Antibody Fv substitutions against a DUF2795 domain-containing protein

The target is a DUF2795 domain-containing protein from the Terrabacteria group.

Target sequence: MSETPNPIQLQKYLGGVDYPASRDELIETARKNGAPDDIVDALTNAGADSFDSPTAVSSAVSGS

Starting Fv, numbered sequentially along each chain: VH: QVQLVQSGAEVKKPGASVKVSCKASGYTFTDYLINWMRQAPGQGLEWMGWIFPEFDLPKYADKFQGRVTFTLDTSISTAYMELSRLRSDDTAVYYCARSLGYTGTIPAYWGQGTLVTVSS VL: DVVMTQSPLSLPVTLGQPASISCRSSQSLLVSFGSTRLHWYLQKPGQSPQLLIYKASNRFSGVPDRFSGSGSGTDFTLKISRVEAEDVGVYYCMQSLFGTATFGQGTKLEIK

Co-folded model of the target and the binder:
């Protein structure tokens, strides 16, 4: 079973983010949207600290 | 060409509910959030929340939590706002607005507004 | 719980003169990349609000270049270099941190 969230499930909790956005902004937004711990952990452990698009976030979380 | 057209004015009694529609055109409906705002007569703008159509997922401002429901009919590109247990201080013009950016919050393209009057 | 405070609340201006409207937030609106979650709207009499400036300084499509936004952190200014009759209305600032929004109280601009 993969530790990384499904990209569709990740984006569900990132509604309202106006890109570009920081990792901290994504984490706080995800928490405010009711994200479970595995989503928050995936964002915390992403390989970048800022993102230009939803696709960039999904890529960083999946290890791209 | 982005266009949001809202339903007509409503007159309601206290304790009733109202449902305002917002039909979108000129873009891919599921790609952008729909915000809801209101404005009481002579007052400023108040954000009520948004709905994320791709996931049928609402977010409500704390003040409205428990009284407002945002829903969708994606087959006709329409968003709905229902406000229950109406009070006289709910008299306002209600606006829908599409976000500026892909999945962002910033209201950029606004409907024409719907006056809801709550009076006994 | 971000509080947005505008000043002045009423702004009478002579046609052709500059105007300046201030907005202050209770917390910093600056995020990564120097991007700021502060926006400006105009509501003309009898109309829906319209977006003027997004992310502190970017003019929305179709907005005349006499409108400019500036500021950072907690203090923001909307400037109109030369007021025209069509600029009459109520101006709102708005913050959009973390997928939520808060409007200021509004500034009513009138021609005196």
């Amino acid at each position: 079973m993969s530790e990384t969230p499904n990209p569709i499930q990740l984006q569900k909790y990132l509604g309202g983010v106006d890109y570009p956005a920081s990792r901290d902004e994504l984490i706080e937004t995800a928490r405010k949207n009711g994200a479970p711990d595995d989503i928050v952990d995936a964002l915390t452990n992403a390989g970048a600290d800022s993102f230009d698009s939803p696709t960039a976030v999904s890529s960083a979380v999946s290890g791209s | 060409q982005v266009q949001l057209v809202q339903s007509g004015a409503e007159v309601k009694k206290p304790g009733a509910s109202v449902k305002v529609s917002c039909k979108a055109s000129g873009y891919t409906f599921t790609d952008y959030l729909i915000n809801w705002m209101r404005q009481a007569p002579g007052q400023g703008l108040e954000w009520m929340g948004w709905i994320f159509p791709e996931f049928d997922l609402p977010k409500y401002a704390d003040k409205f939590q428990g009284r407002v429901t945002f829903t969708l009919d994606t087959s006709i590109s329409t968003a709905y706002m229902e406000l229950s247990r109406l009070r006289s201080d709910d008299t306002a013009v209600y606006y829908c607005a599409r976000s500026l950016g892909y999945t962002g919050t910033i209201p950029a393209y606004w409907g024409q507004g719907t006056l809801v009057t709550v009076s006994s | 719980d971000v509080v947005m405070t505008q000043s002045p609340l009423s702004l009478p201006v002579t046609l052709g003169q500059p105007a300046s409207i201030s907005c202050r937030s209770s917390q910093s609106l600056l995020v990564s990349f120097g991007s700021t979650r502060l926006h400006w709207y105009l509501q003309k009499p009898g109309q829906s609000p319209q977006l003027l400036i997004y992310k502190a300084s970017n003019r929305f499509s179709g907005v005349p270049d006499r409108f400019s936004g500036s500021g950072s952190g907690t203090d923001f200014t909307l400037k109109i270099s030369r007021v025209e009759a069509e600029d009459v209305g109520v101006y709102y600032c708005m913050q959009s941190l973390f997928g939520t929004a808060t409007f200021g109280q509004g500034t009513k601009l009138e021609i005196k």

All structures and binding outcomes here are computed predictions, not measurements.

Candidate 1. Grafting light-chain F98->L onto the starting Fv, our first reference, loosens its predicted grip. This CDR-L3 ring lies across target E25, E28 and K32, whereas leucine reaches only E28, apparently too small to cover that helix face. Hydrogen bonds from heavy-chain K59 and T105 also disappear.

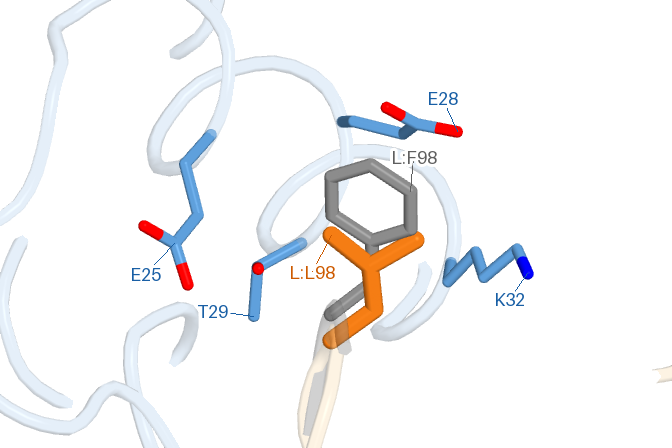
Light-chain F98->L beside target E25, E28 and K32, with the old side chain gray, the new one orange and target residues blue. Here and below, any dashes link polar atoms that lie close in one sampled model; the discussion ignores those that don't recur across predictions.

Candidate 2. The heavy-chain F52->T variant shows poorer predicted binding. In CDR-H2, the phenylalanine rests on target G15, where the lack of a side chain lets a flat ring approach the backbone. Threonine probably cannot fill that space, though the variant has no reliable placement.

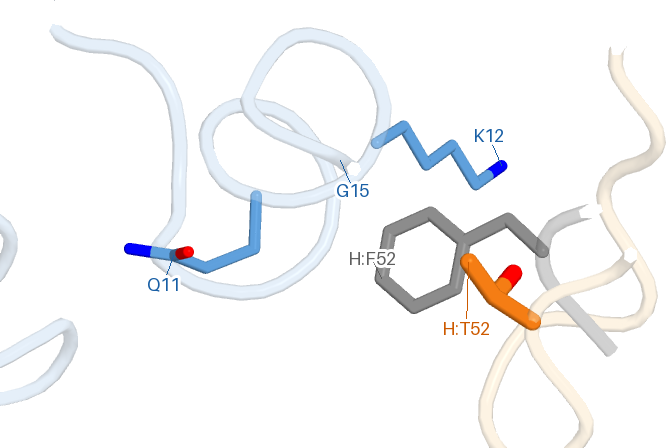
Heavy-chain F52->T near target Q11, K12 and G15.

Candidate 3. The consequence of heavy-chain F55->L and T103->L with light-chain G99->R is greatly weakened predicted binding. In the reference, heavy-chain F55 covers target I8, Q11 and K12, heavy-chain T103 pairs backbones with target G16, and light-chain G99 grazes target G16 and T29. The new complex is uncertain, and no one substitution can be blamed.

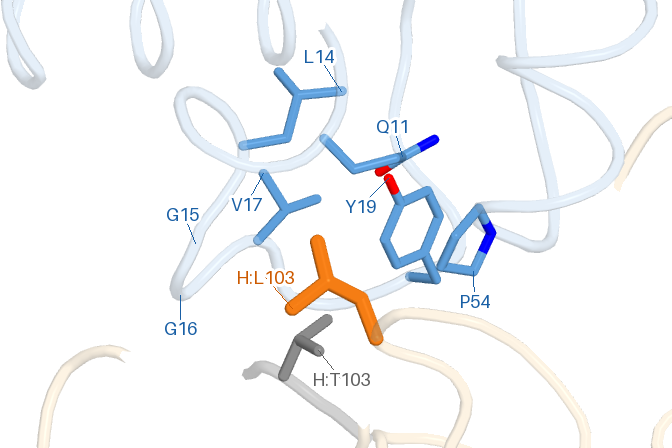
Heavy-chain T103->L near target G16, V17, Y19 and P54.

Candidate 4. Let's talk about heavy-chain F55->M. It is predicted to hurt binding badly. Methionine is still hydrophobic, yet no dependable pose emerges, suggesting that the helical patch of target I8, Q11 and K12 prefers a rigid, flat face to a flexible chain.

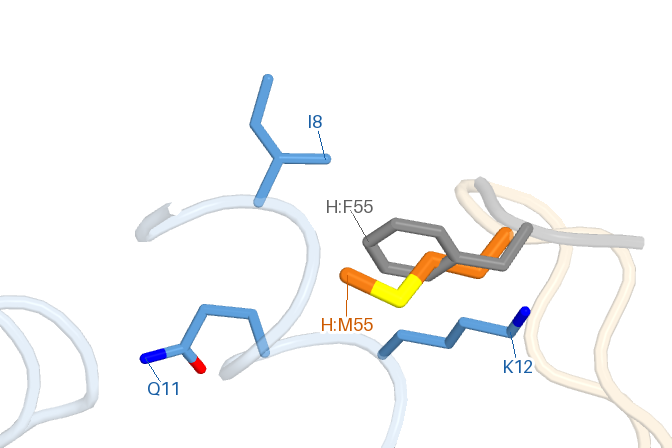
Heavy-chain F55->M laid onto the earlier pose, with target I8, Q11 and K12.

Candidate 5. The binder is altered by light-chain R37->Y, and its modelled grip loosens. This CDR-L1 arginine hydrogen-bonds to the backbone of target D18 and P20 and forms a salt bridge with E25. Tyrosine's placement is unclear, but it has neither the charge nor the multiple donors to reproduce that network.

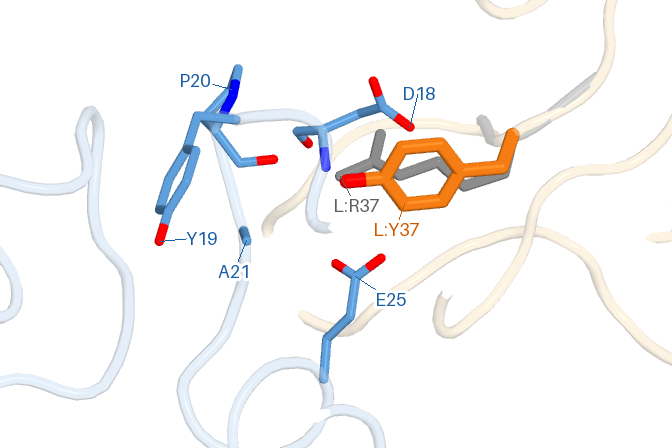
Light-chain R37->Y laid onto the earlier pose, with target D18, P20 and E25.

Candidate 6. Grafting heavy-chain F55->H onto the reference sharply loosens its predicted grip. Histidine keeps a ring at the position facing target I8, Q11 and K12, but gives no trustworthy complex. Flatness alone seems insufficient; phenylalanine's size and nonpolar surface probably matter too.

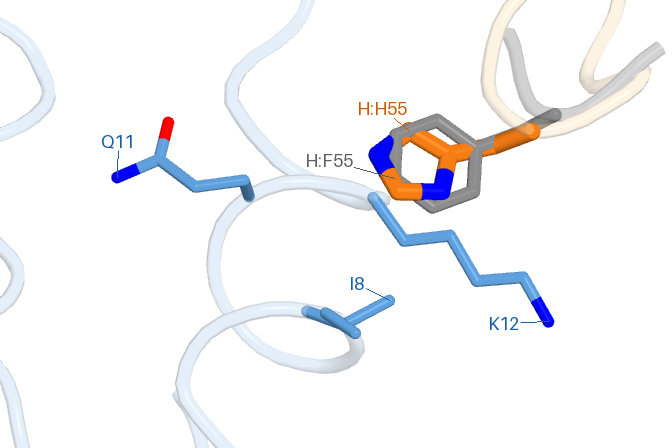
Heavy-chain F55->H beside target I8, Q11 and K12.

Candidate 7. The light-chain F33->T variant shows poorer computed binding. The CDR-L1 ring touches target P20 and S50, while threonine meets target A21 and S22 instead, presumably burying less surface. Heavy-chain K59 also loses its hydrogen bond to target N33.

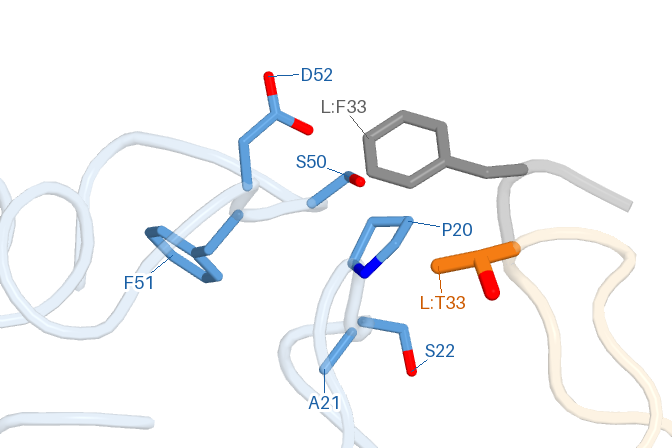
Light-chain F33->T among target P20, A21, S22 and S50.

Candidate 8. The consequence of light-chain S35->G is strengthened predicted binding, and this becomes the reference. Neither residue holds a steady contact with the target, although nearby light-chain F33 trades target P20 for D49. Glycine may let CDR-L1 settle differently, but the contacts do not really explain the gain.

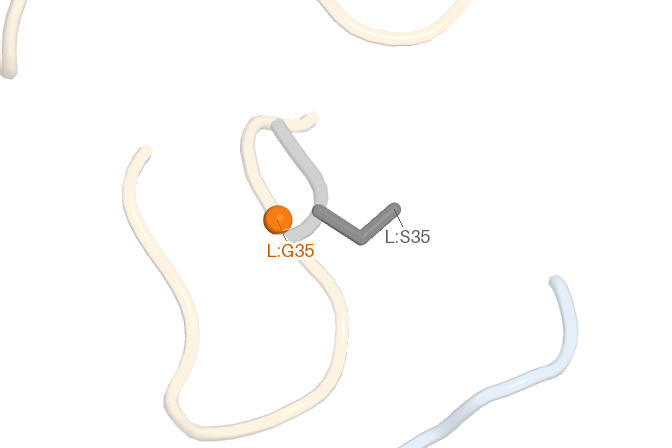
Light-chain S35->G, with no target residue close enough to draw.

Candidate 9. Let's take heavy-chain T103->S with light-chain V31->Y and F98->N. Together they hurt predicted binding. The serine adds packing against target Y19, the tyrosine meets target E28, T29 and K32 in place of E25, and the asparagine retains only K32. The pose shifts, and despite new contacts elsewhere, heavy-chain F52 leaves target G15 and heavy-chain F55 leaves target I8 and K12. Those losses plausibly outweigh the gains.

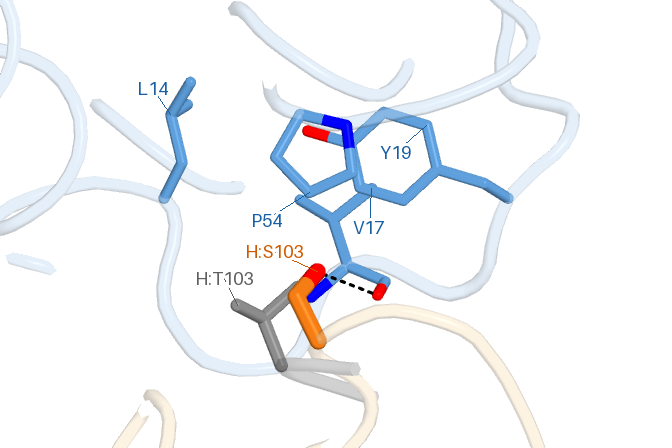
Heavy-chain T103->S near target V17, Y19 and P54.

Candidate 10. The binder is altered by light-chain F33->L, which loosens its expected grip. The reference phenylalanine now spans target S22, D49 and S50; leucine keeps only S50. Heavy-chain K59 and T105 lose hydrogen bonds too, so the smaller side chain may affect how the whole Fv sits.

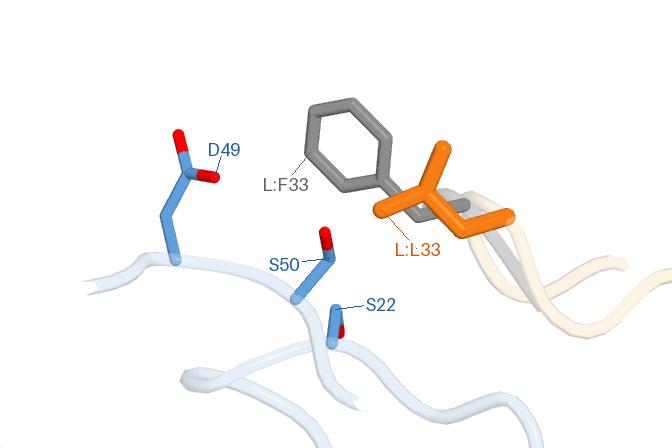
Light-chain F33->L beside target S22, D49 and S50.

Candidate 11. Grafting light-chain F98->N alone onto the reference greatly loosens its predicted grip, leaving no credible pose. A small amide presumably cannot replace a ring lying along the aliphatic stems of target E25, E28 and K32. Candidate 9 suffers less with this substitution, perhaps because its light-chain Y31 covers part of the same helix.

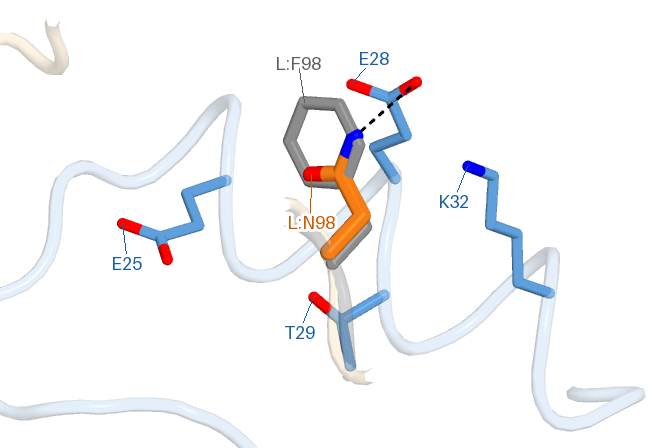
Light-chain F98->N near target E25, E28, T29 and K32.

Candidate 12. The heavy-chain T105->E variant shows far poorer predicted binding. This CDR-H3 threonine nestles against target G16 and hydrogen-bonds to its backbone, while its own backbone bonds to target D18. The variant cannot be placed reliably, but glutamate is likely too long here and unwelcome beside an aspartate.

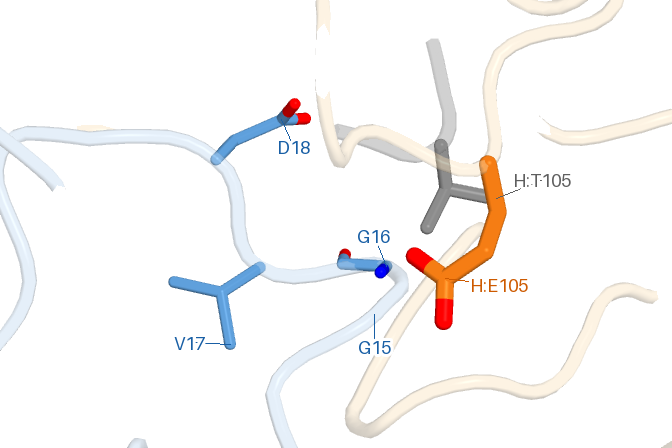
Heavy-chain T105->E near target G15, G16, V17 and D18.

Candidate 13. The consequence of heavy-chain T103->S and I106->E with light-chain G34->A is much weaker modelled binding. Serine preserves the backbone pairing with target G16 and V17, and alanine touches target A21. Glutamate, however, puts a negative charge beside target D18, where isoleucine supplies packing. That aspartate gains a salt bridge to light-chain K55 but loses its bond to heavy-chain T105. Repulsion is the likeliest cause, though it is not isolated.

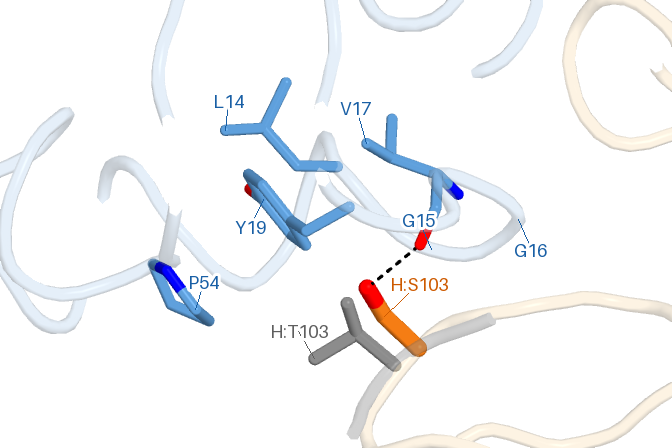
Heavy-chain T103->S with target G16, V17 and Y19.

Candidate 14. Let's consider heavy-chain L33->I and F55->M with light-chain R37->E. They hurt predicted binding severely, and the pose is unresolved. Heavy-chain L33 only brushes target G15 and G16. The methionine is already unfavorable alone, and the glutamate reverses the charge facing target E25, so both are suspects.

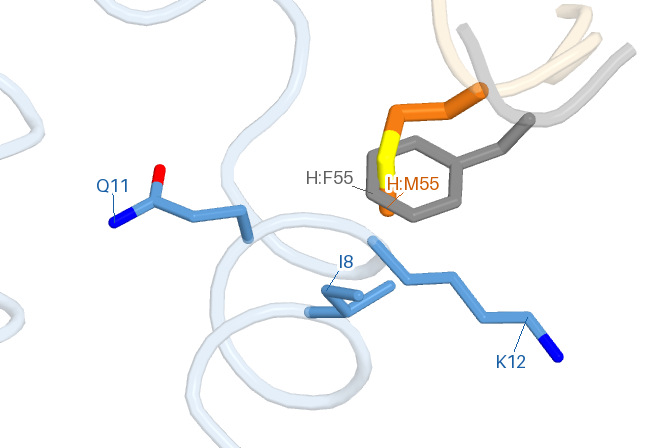
Heavy-chain F55->M near target I8, Q11 and K12.

Candidate 15. The binder is altered by heavy-chain T103->M. Its predicted grip stays about as it was, and the reference stands. Methionine keeps the backbone bond to target G16, drops the one to V17 and reaches P54. Since this position binds mainly through its backbone, some side-chain tolerance makes sense.

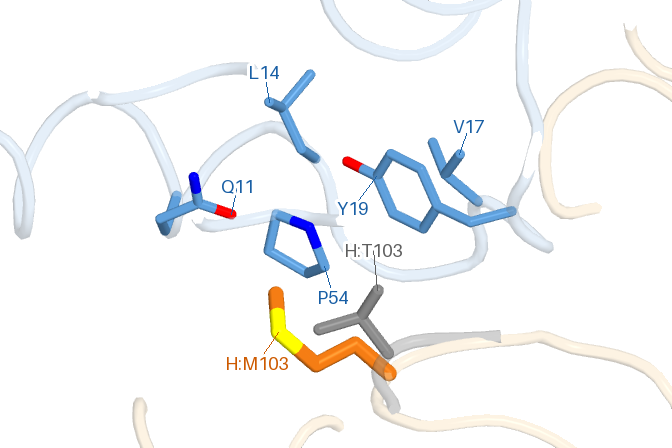
Heavy-chain T103->M near target V17, Y19 and P54.

Candidate 16. Grafting light-chain V31->G, G34->I and F98->H onto the reference greatly loosens its computed grip. Gone are the valine against target E25 and the phenyl ring across E25, E28 and K32, while bulk replaces a glycine that skims target P20. Lost helix coverage is a reasonable explanation, but there is no reliable pose and the effects cannot be separated.

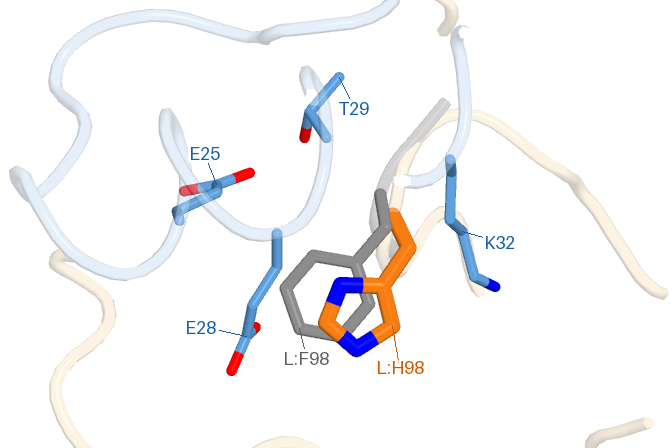
Light-chain F98->H beside target E25, E28 and K32.

Candidate 17. The variant combining heavy-chain L57->Y with light-chain F33->N and G34->I shows better predicted binding and becomes the reference. Where leucine touches only target K12, tyrosine adds Y13 and a hydrogen bond to the backbone of target N33, although heavy-chain K59 loses its bond to that residue. Light-chain N33 makes no lasting contact, but light-chain I34 lies against target P20, A21 and S22, seemingly taking over the loop's packing role. The credit belongs to the set.

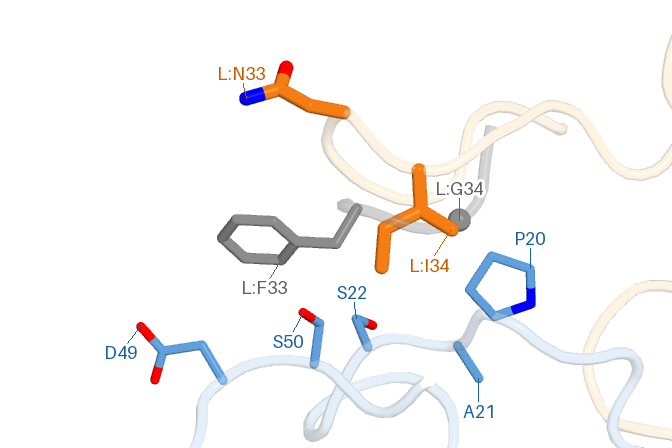
Light-chain G34->I and F33->N with target P20, A21, S22, D49 and S50.

Candidate 18. The consequence of heavy-chain Y57->F is strengthened predicted binding, and it is kept. The ring stays on target K12 and Y13 and now packs against target N33 instead of hydrogen-bonding to its backbone. The hydroxyl appears dispensable, perhaps costing more to desolvate than its bond returns.

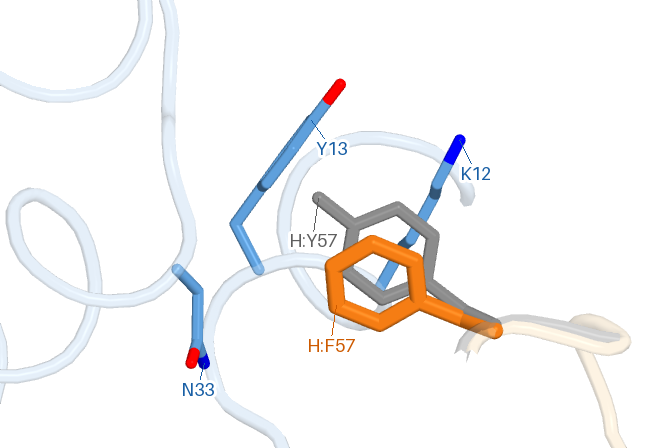
Heavy-chain Y57->F beside target K12, Y13 and N33.

Candidate 18 is the best overall, carrying heavy-chain L57->F and light-chain F33->N, G34->I and S35->G. It is predicted to bind far better than the start, through a confidently modelled interface.

Final Fv: VH: QVQLVQSGAEVKKPGASVKVSCKASGYTFTDYLINWMRQAPGQGLEWMGWIFPEFDFPKYADKFQGRVTFTLDTSISTAYMELSRLRSDDTAVYYCARSLGYTGTIPAYWGQGTLVTVSS VL: DVVMTQSPLSLPVTLGQPASISCRSSQSLLVSNIGTRLHWYLQKPGQSPQLLIYKASNRFSGVPDRFSGSGSGTDFTLKISRVEAEDVGVYYCMQSLFGTATFGQGTKLEIK

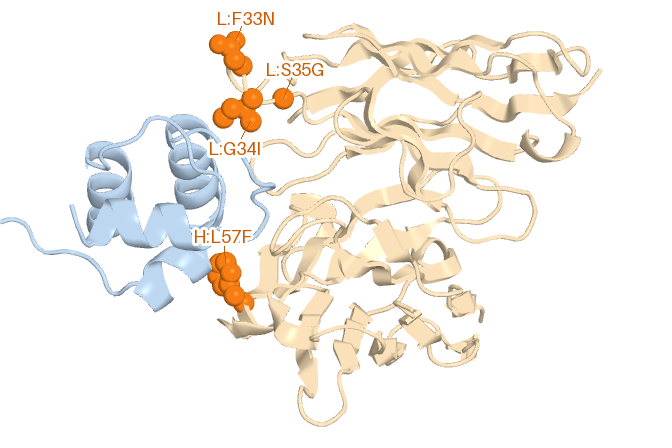
The whole final complex, with the target pale blue, the binder pale orange and side chains differing from the start as orange spheres.

The predictions favor nonpolar aromatic rings against this target's helices and exposed glycines: heavy-chain F55 on target I8, Q11 and K12, heavy-chain F57 on target K12, Y13 and N33, heavy-chain F52 on target K12 and G15, and light-chain F98 on target E25, E28 and K32. Along the target loop from G16 to S22, they favor the small hydrogen-bonding heavy-chain T105, the backbone of heavy-chain residue 103, and light-chain R37, which also pairs with target E25. Light-chain G35 helps, as does hydrophobic light-chain I34 with its accompanying substitutions. Heavy-chain W50, K59 and Y102 and light-chain K55 also make contact but remain untested. The models argue against smaller or more polar replacements for those four rings, against losing the arginine, and against acidic side chains near target D18 or, probably, E25.